Side chain changes in a minibinder against Lonsdalea BsmA

The surface this binder covers on BsmA, the biofilm peroxide resistance protein from Lonsdalea, is a set of beta strands with an adjoining loop. It mixes hydrophobic side chains with serines and several arginines. The binder has 76 residues and meets it through its second and third helices and the loop between them.

Target sequence: MRFLTRNALRWTRQRLAIFSCCLLLSACGLNTPEPAPPPGRQAIEITRQQSLSLDRIDTLSVIVRGSPDDADREVQRQADRRGVQYYRIVSRTESEKLNFGVWRAFAVLYRQPAVQSP

Starting binder: SLMQIYKNYLFTHFLVKEYEKSSGKTRKKLKKIIKKNAKITIKQFKEEAIDYMDEGPTGFAIIQNILTLKELLIIL

Computed backbone of the complex, before any changes:
Amino acid sequence: MRFLTRNALRWTRQRLAIFSCCLLLSACGLNTPEPAPPPGRQAIEITRQQSLSLDRIDTLSVIVRGSPDDADREVQRQADRRGVQYYRIVSRTESEKLNFGVWRAFAVLYRQPAVQSP
Amino acid sequence: SLMQIYKNYLFTHFLVKEYEKSSGKTRKKLKKIIKKNAKITIKQFKEEAIDYMDEGPTGFAIIQNILTLKELLIIL
Repeated sequence: MRFLTRNALRWTRQRLAIFSCCLLLSACGLNTPEPAPPPGRQAIEITRQQSLSLDRIDTLSVIVRGSPDDADREVQRQADRRGVQYYRIVSRTESEKLNFGVWRAFAVLYRQPAVQSP
Repeated sequence: SLMQIYKNYLFTHFLVKEYEKSSGKTRKKLKKIIKKNAKITIKQFKEEAIDYMDEGPTGFAIIQNILTLKELLIIL
């Protein structure tokens, strides 16, 4: 029936429009820099967006027995021991080569830029 | 260069294959060589590749290679 076909196309166009709007909204925030929190006593875990305005100064890798949370805590502890302002965990995986319950994490360490941009 | 660091990585794994077949004095020599090469290669990856760490597949591969070498040092 021609009326059913028109209603189906209109409904499909509405779905495509809603879907397209959702995709556009999702994409807007992915690459936008975000200010990092003020520095504190401890190293602060940051997002990729927050890292865009910071200097990369070093990396950290940890291999610990326990849970993924144990790997996160060891990254925090080592970042604090180094006195860095920020860190970002970029990889966290269970070891396939060591015994079960061994976790690996890799983090990038950051600081605020030393010199103000003109 | 990153290509040279990758060649060192592959050579370290080649030596591990030879270590698995070896015994006696040869095995002890290979263990020492593998540990030395792994530590150097980890340092080279970290120093050369810091600018790639957030850059998609290349950064991910470097991270996995570092972690694999660190696991190797624990096993040996």

All structures here are predicted, and the binding outcomes are computed from their interfaces rather than measured. Each mutant is made from the running best and compared with it, beginning with the starting binder. Changes are always in the binder. Both chains have an I63, so watch which one is meant.

The first mutant combines M53F in the loop with Q64R in helix 3. M53 rests on target T59, F106 and V108, while Q64 hydrogen bonds to target S91 and R104. Predicted binding is about the same, so the starting binder stays. The phenylalanine covers the same patch as the methionine, and the arginine only grazes target E96. The glutamine's hydrogen bonds may be dispensable, unless the two changes offset each other.

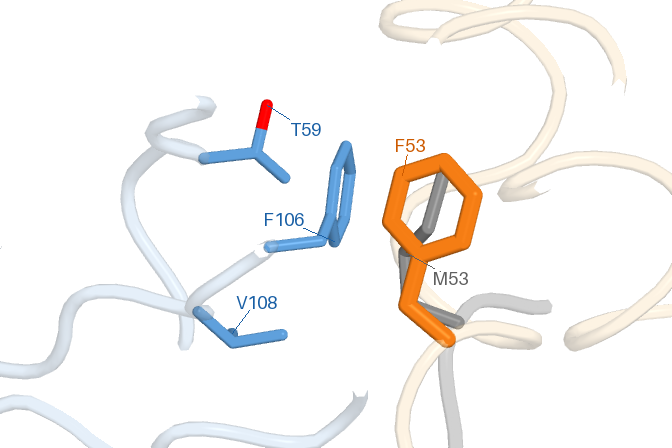
M53F beside target T59, F106 and V108, with the old side chain gray, the new one orange and target residues blue. Only one of the repeated predictions is pictured each time, with dashes for its possible hydrogen bonds; a bond that most other predictions lack is treated as absent in the text.

Next come I63L and E71R, both in helix 3. Binder I63 sits against target F106. E71 forms a salt bridge with target R104, hydrogen bonds to S95 and touches K97 and L98. The calculation strongly disfavors the pair and gives no reliable bound arrangement. Placing a positive charge beside target R104 could contribute, although the leucine may matter too.

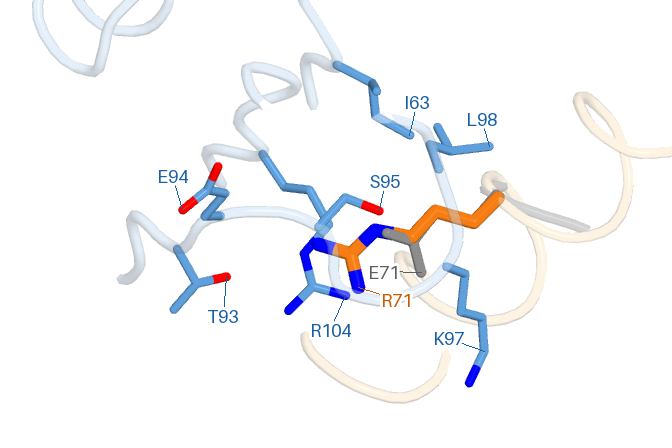
E71R laid onto the earlier pose, near target S95, K97, L98 and R104.

E71I and I74K alter that same glutamate and an isoleucine lying against target I63 and L98. Together they are predicted to diminish binding greatly, and the binder cannot be placed with confidence. Plausibly, giving up a salt bridge while bringing charge to a hydrophobic contact leaves this end of helix 3 poorly anchored.

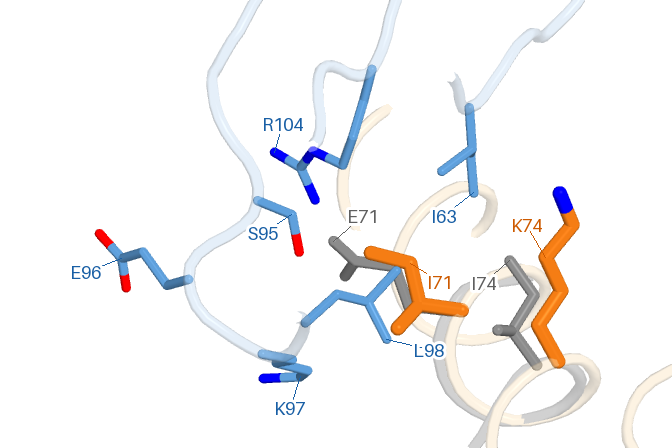
E71I and I74K overlaid on the earlier pose, with target I63, S95, L98 and R104.

At the same positions, E71W replaces the partner of target R104, and I74V shortens the side chain reaching target I63 and L98. This mutant is heavily disfavored by the calculation. No trustworthy complex emerges, which suggests that hydrophobic side chains at both sites are not enough to replace the original contacts.

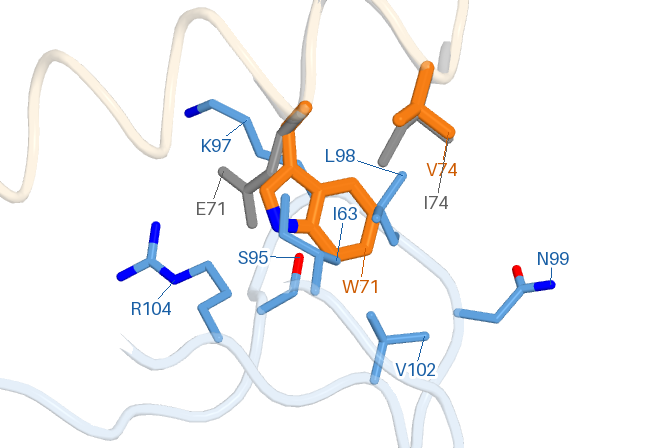
E71W and I74V on the earlier pose, among target I63, K97, L98 and R104.

I50K changes a helix 2 residue touching target D58, and L67I changes a helix 3 residue lying along target R104. Predicted binding falls steeply, with the binder's placement uncertain. Lysine near aspartate looks attractive on paper, but the isoleucine's packing may be worth more. At 67, branching close to the backbone could also spoil the fit.

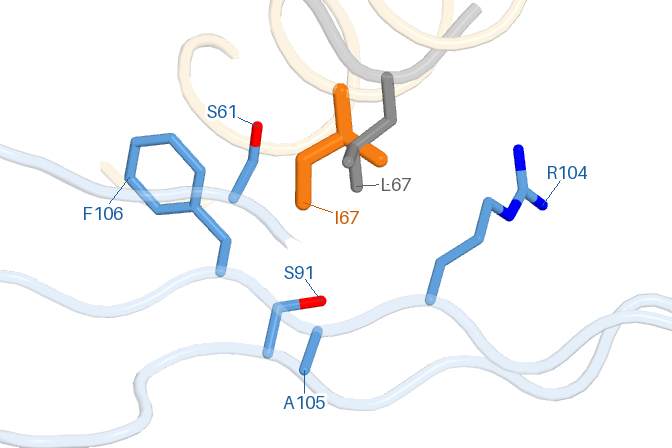
L67I with target S61, S91, R104, A105 and F106.

Another mutant pairs L67K with K70F. The leucine contacts target R104, and the original lysine lies against target S61 and hydrogen bonds to it. The calculation disfavors this by a wide margin and finds no convincing docking. The new lysine may be repelled by target R104, and a phenylalanine side chain cannot supply the bond to S61.

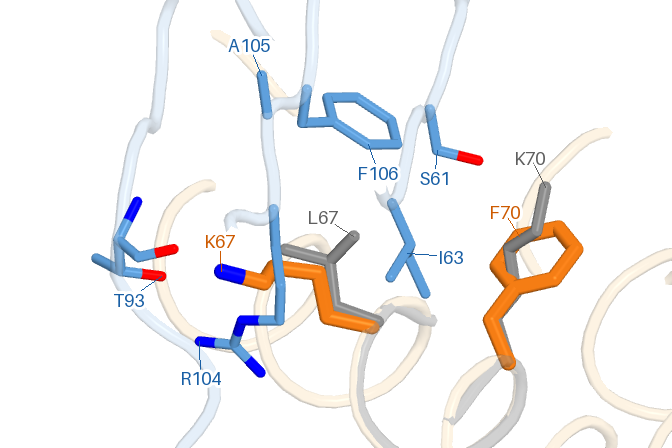
L67K and K70F superimposed on the earlier pose, by target S61, I63, R104 and F106.

E47I and L67F change a helix 2 glutamate with no persistent target contact and the leucine beside target R104. They are predicted to boost binding greatly, and both enter the running best. F67 reaches target S61, I63, R104, A105 and F106. Elsewhere, binder K46 gains a hydrogen bond to target S61, binder I63 meets target S91, and binder K70 meets target I63. Binder E71 stops packing against target R104 but keeps the salt bridge. A broad ring lying across the strands is the likeliest explanation, though its effect cannot be separated from that of I47, which still makes no lasting contact.

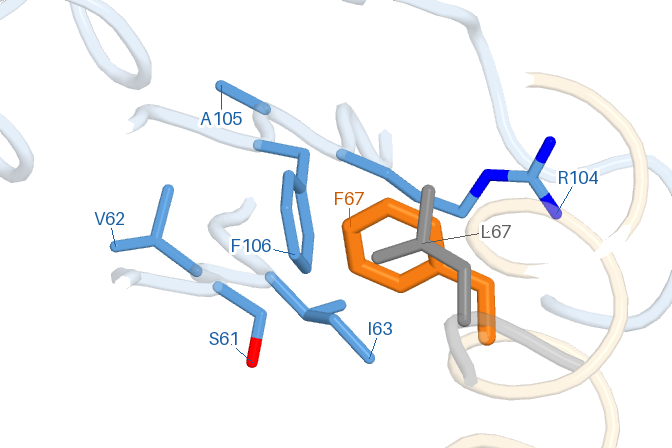
L67F among target S61, V62, I63, R104, A105 and F106.

On this background, I50W is combined with D54E. I50 now lies along target R56, I57, D58 and T59, and the loop residue D54 forms salt bridges with target R56 and R88. The mutant is disfavored by the calculation. W50 touches target R56, I57 and D58 and makes a backbone hydrogen bond to R56, but E54 holds no steady contact, and binder K46 loses its bond to target S61. Since the charge at 54 is unchanged, the salt bridges may depend on aspartate's shorter reach, or the tryptophan may displace the loop.

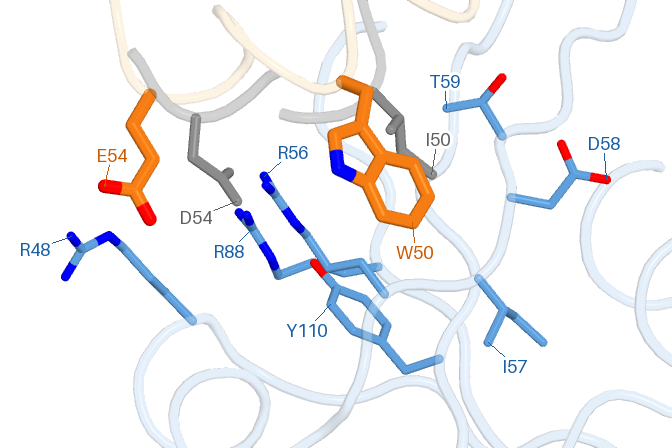
I50W and D54E near target R56, I57, D58, T59 and R88.

F67V and K70S shrink the ring spanning the strands and the lysine contacting target S61 and I63. A large loss of binding is predicted, and no dependable pose results. Both replacements are probably too short to reach the surface their predecessors cover.

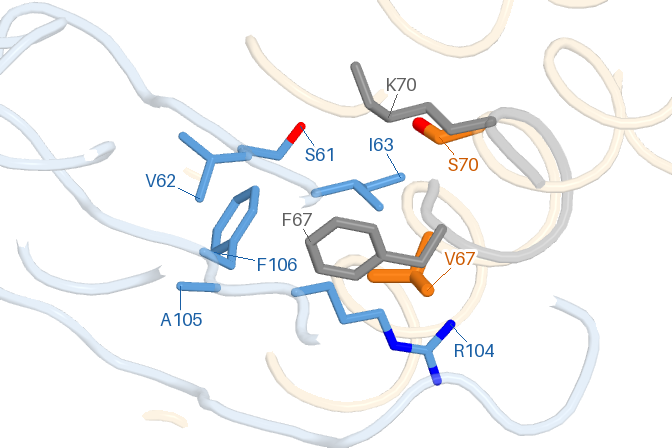
F67V and K70S facing target S61, I63, R104 and F106.

With M53Q and E71G, the residues replaced are the methionine on target F106 and V108 and the glutamate engaging target S95, L98 and R104. The calculation sharply disfavors them, leaving the complex unresolved. Glycine removes those side chain interactions and tends to weaken helices, while glutamine may be too polar for the hydrophobic patch.

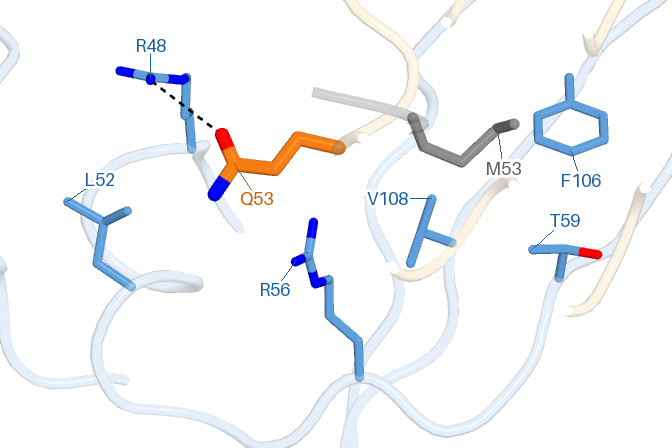
M53Q beside target R56, T59, F106 and V108.

Y52R and M53A change a helix 2 tyrosine that has no stable target contact and the methionine over target F106 and V108. This pair is favored by the calculation, and both changes are carried forward. R52 has no regular partner either, and A53 just brushes target V90, F106 and V108. The contacts do not explain the gain, but a large side chain at 53 appears unnecessary.

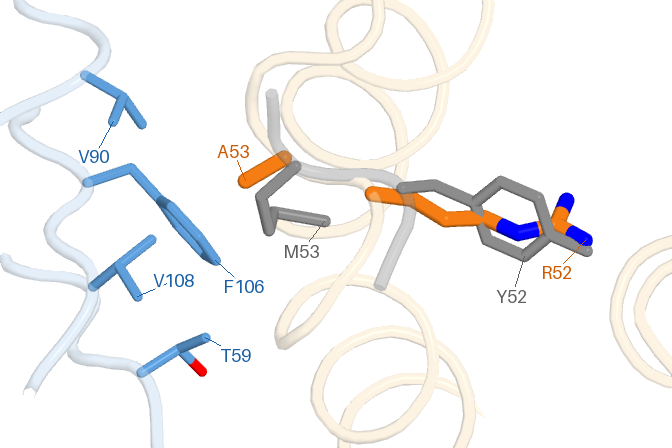
M53A and Y52R with target T59, V90, F106 and V108.

The next mutant carries I50Q and F67I. In the running best, I50 touches target R56 and D58 and bonds to R56 through its backbone, while F67 spans target S61, I63, R104, A105 and F106. Predicted binding is greatly diminished, with no credible placement. Isoleucine probably cannot reproduce the ring's flat coverage, and the polar glutamine may add to the cost.

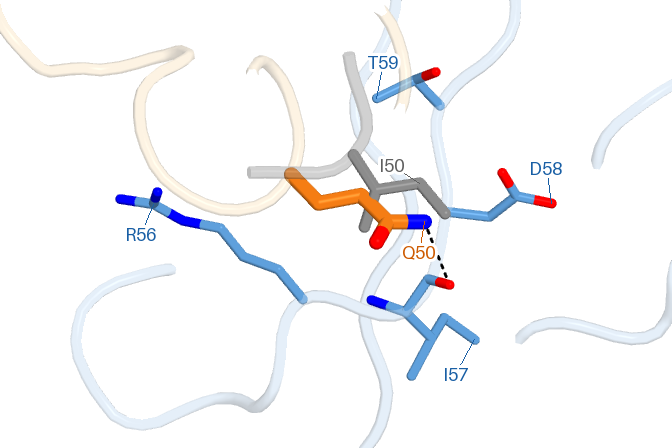
I50Q alongside target R56, I57, D58 and T59.

K46E reverses the charge of the helix 2 lysine bonded to target S61, and I63H replaces the binder isoleucine against target S91 and F106. The calculation strongly disfavors the result. E46 makes a backbone hydrogen bond to target T59, and H63 bonds to target S91 while still touching F106. However, packing is lost between binder A49 and target F106, and between binder K70 and target S61. The new polar bonds seem not to repay a looser fit nearby.

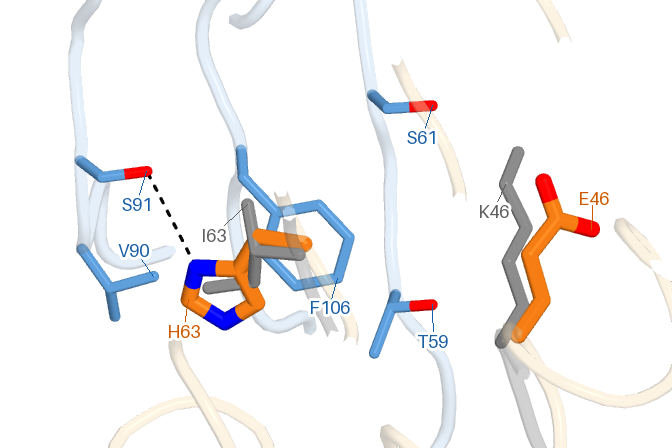
I63H and K46E near target T59, S61, S91 and F106.

K46I and F67K exchange the lysine bonded to target S61 for a hydrophobic residue, and the ring beside target R104 and F106 for a charged one. Binding is predicted to drop severely, and the binder finds no well-defined position. Lysine at 67 would sacrifice aromatic packing and approach a target arginine, which may be much of the problem.

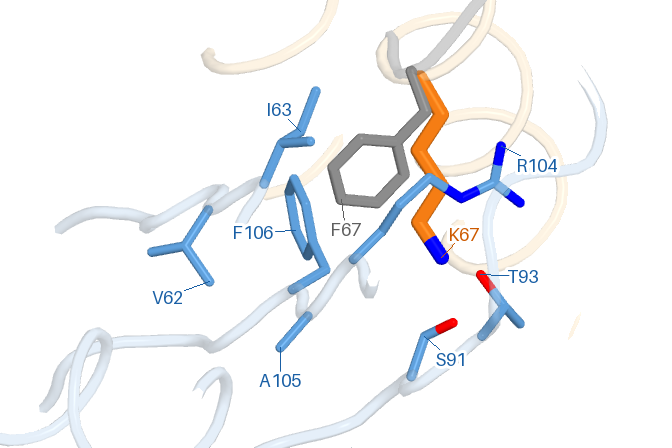
F67K laid onto the earlier pose, with target I63, R104, A105 and F106.

A49V and I50N alter neighbors in helix 2, where A49 touches target F106 and I50 lies on target R56 and D58. These changes are predicted to diminish binding greatly. V49 still meets target F106. N50 keeps the backbone bond to target R56 and adds a bond to the backbone of D58, but no longer packs against R56, and binder I63 loses contact with target S91. Lost nonpolar packing may outweigh the extra bond, or valine's bulk may shift the helices.

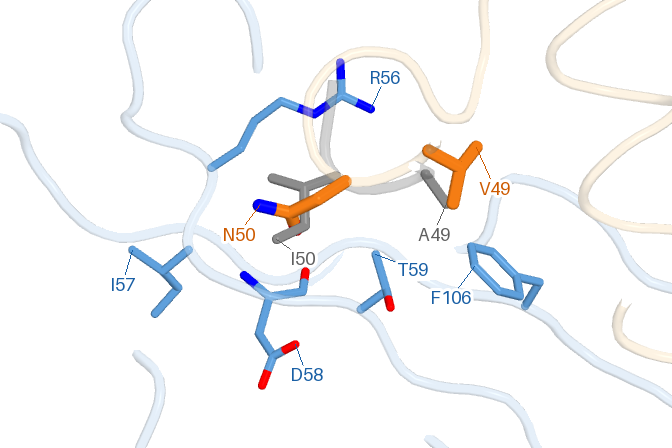
I50N and A49V beside target R56, D58, T59 and F106.

A49Q lengthens the alanine on target F106, while E71T shortens the glutamate reaching target S95, L98 and R104. The combination is heavily disfavored by the calculation, and its contacts cannot be read reliably. Glutamine could crowd the target's ring, and threonine neither carries a charge nor suits a helix particularly well.

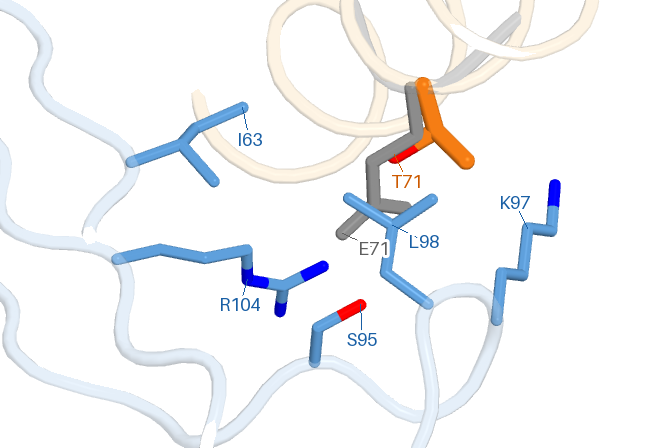
E71T on the earlier pose, near target S95, K97, L98 and R104.

K46H and E71R replace the lysine bonded to target S61 and the glutamate paired with target R104. Predicted binding is essentially unchanged, so neither is kept. H46 hydrogen bonds to target T59 and S61 and nestles against L60, S61 and F106. R71 lies on target K97 and L98 without the salt bridge. Binder K70 loses its packing on target S61, and binder I74 and I75 leave target L98. The histidine's gains may balance these losses. Given the very different result of E71R alongside I63L, its effect cannot be judged apart from the accompanying change.

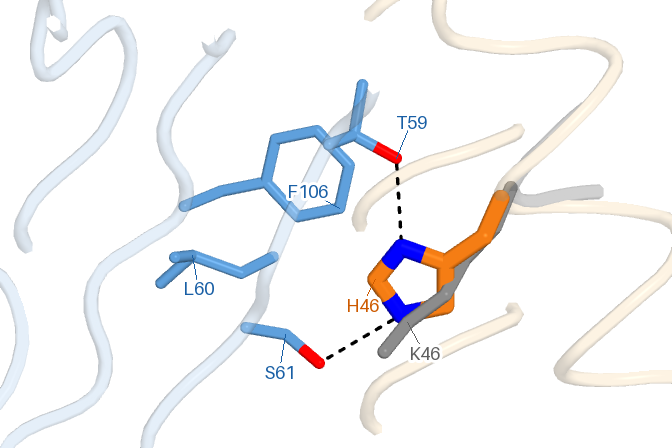
K46H with target T59, L60, S61 and F106.

F67R and I74V change the ring across the strands and an isoleucine resting on target L98. The calculation disfavors them strongly and settles on no clear binding mode. Arginine has a flat end group, but its charge probably sits badly beside target R104, and valine may fall short of L98.

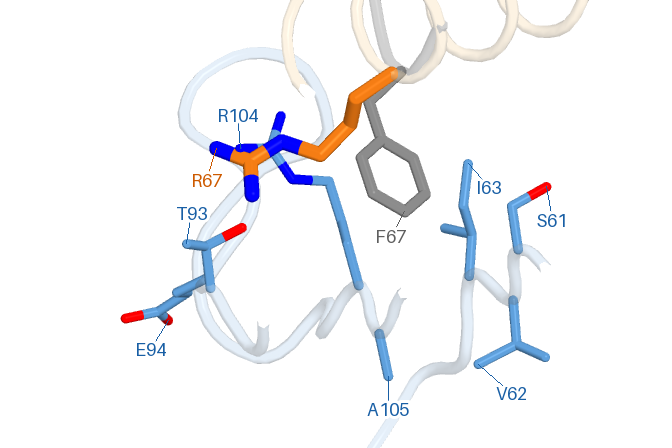
F67R overlaid on the earlier pose, among target S61, I63, R104 and A105.

K70L and E71Q neutralize adjacent residues, the lysine on target S61 and I63 and the glutamate on target S95, L98 and R104. Predicted binding diminishes sharply, and the bound geometry is uncertain. Leucine cannot make the lysine's hydrogen bond, and glutamine cannot form a salt bridge, so losing both interactions is a plausible cause.

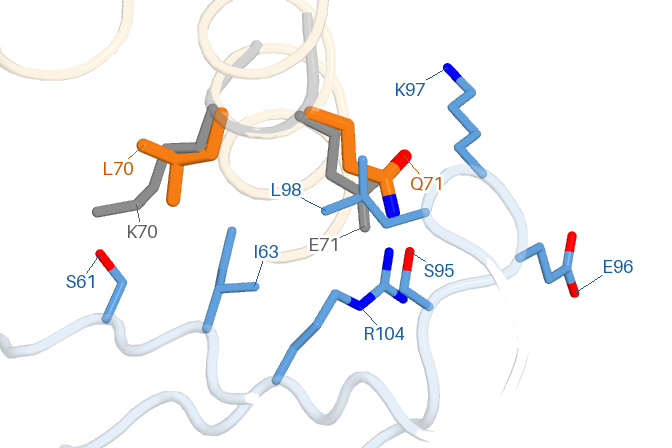
E71Q and K70L on the earlier pose, by target S61, I63, S95, L98 and R104.

The best design overall carries E47I, Y52R, M53A and L67F. It is strongly favored over the start by the calculation, and its interface is predicted with confidence.

Final binder: SLMQIYKNYLFTHFLVKEYEKSSGKTRKKLKKIIKKNAKITIKQFKIEAIDRADEGPTGFAIIQNIFTLKELLIIL

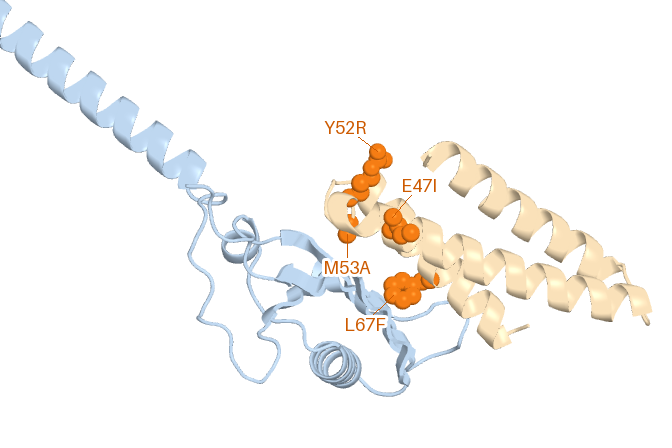
The final complex, with the target pale blue, the binder pale orange and side chains that differ from the start as orange spheres.

What the predictions favor against BsmA is a hydrophobic center on the strands with polar contacts around it. Phenylalanine at binder position 67 spans target S61, I63, R104, A105 and F106. A small alanine at 49 and isoleucines at 63 and 66 also gather around target F106. Further out, binder I50 covers target R56 and D58, and binder I74 and I75 cover target L98.

Among the polar contacts, the favored design has hydrogen bond donors at 46 and 70 for target S61, aspartate at 54 for target R56 and R88, and glutamate at 71 for target S95 and R104. That glutamate is replaced without predicted loss only when arginine there accompanies histidine at 46. Position 53 can be as small as alanine.

Because the changes come in pairs, warnings about single residues are inferences. Still, the predictions argue against positive or beta-branched side chains at 67, polar ones at 50, and removing the lysine at 70 or the isoleucine at 74. They also caution against giving up snug hydrophobic packing just to add a hydrogen bond.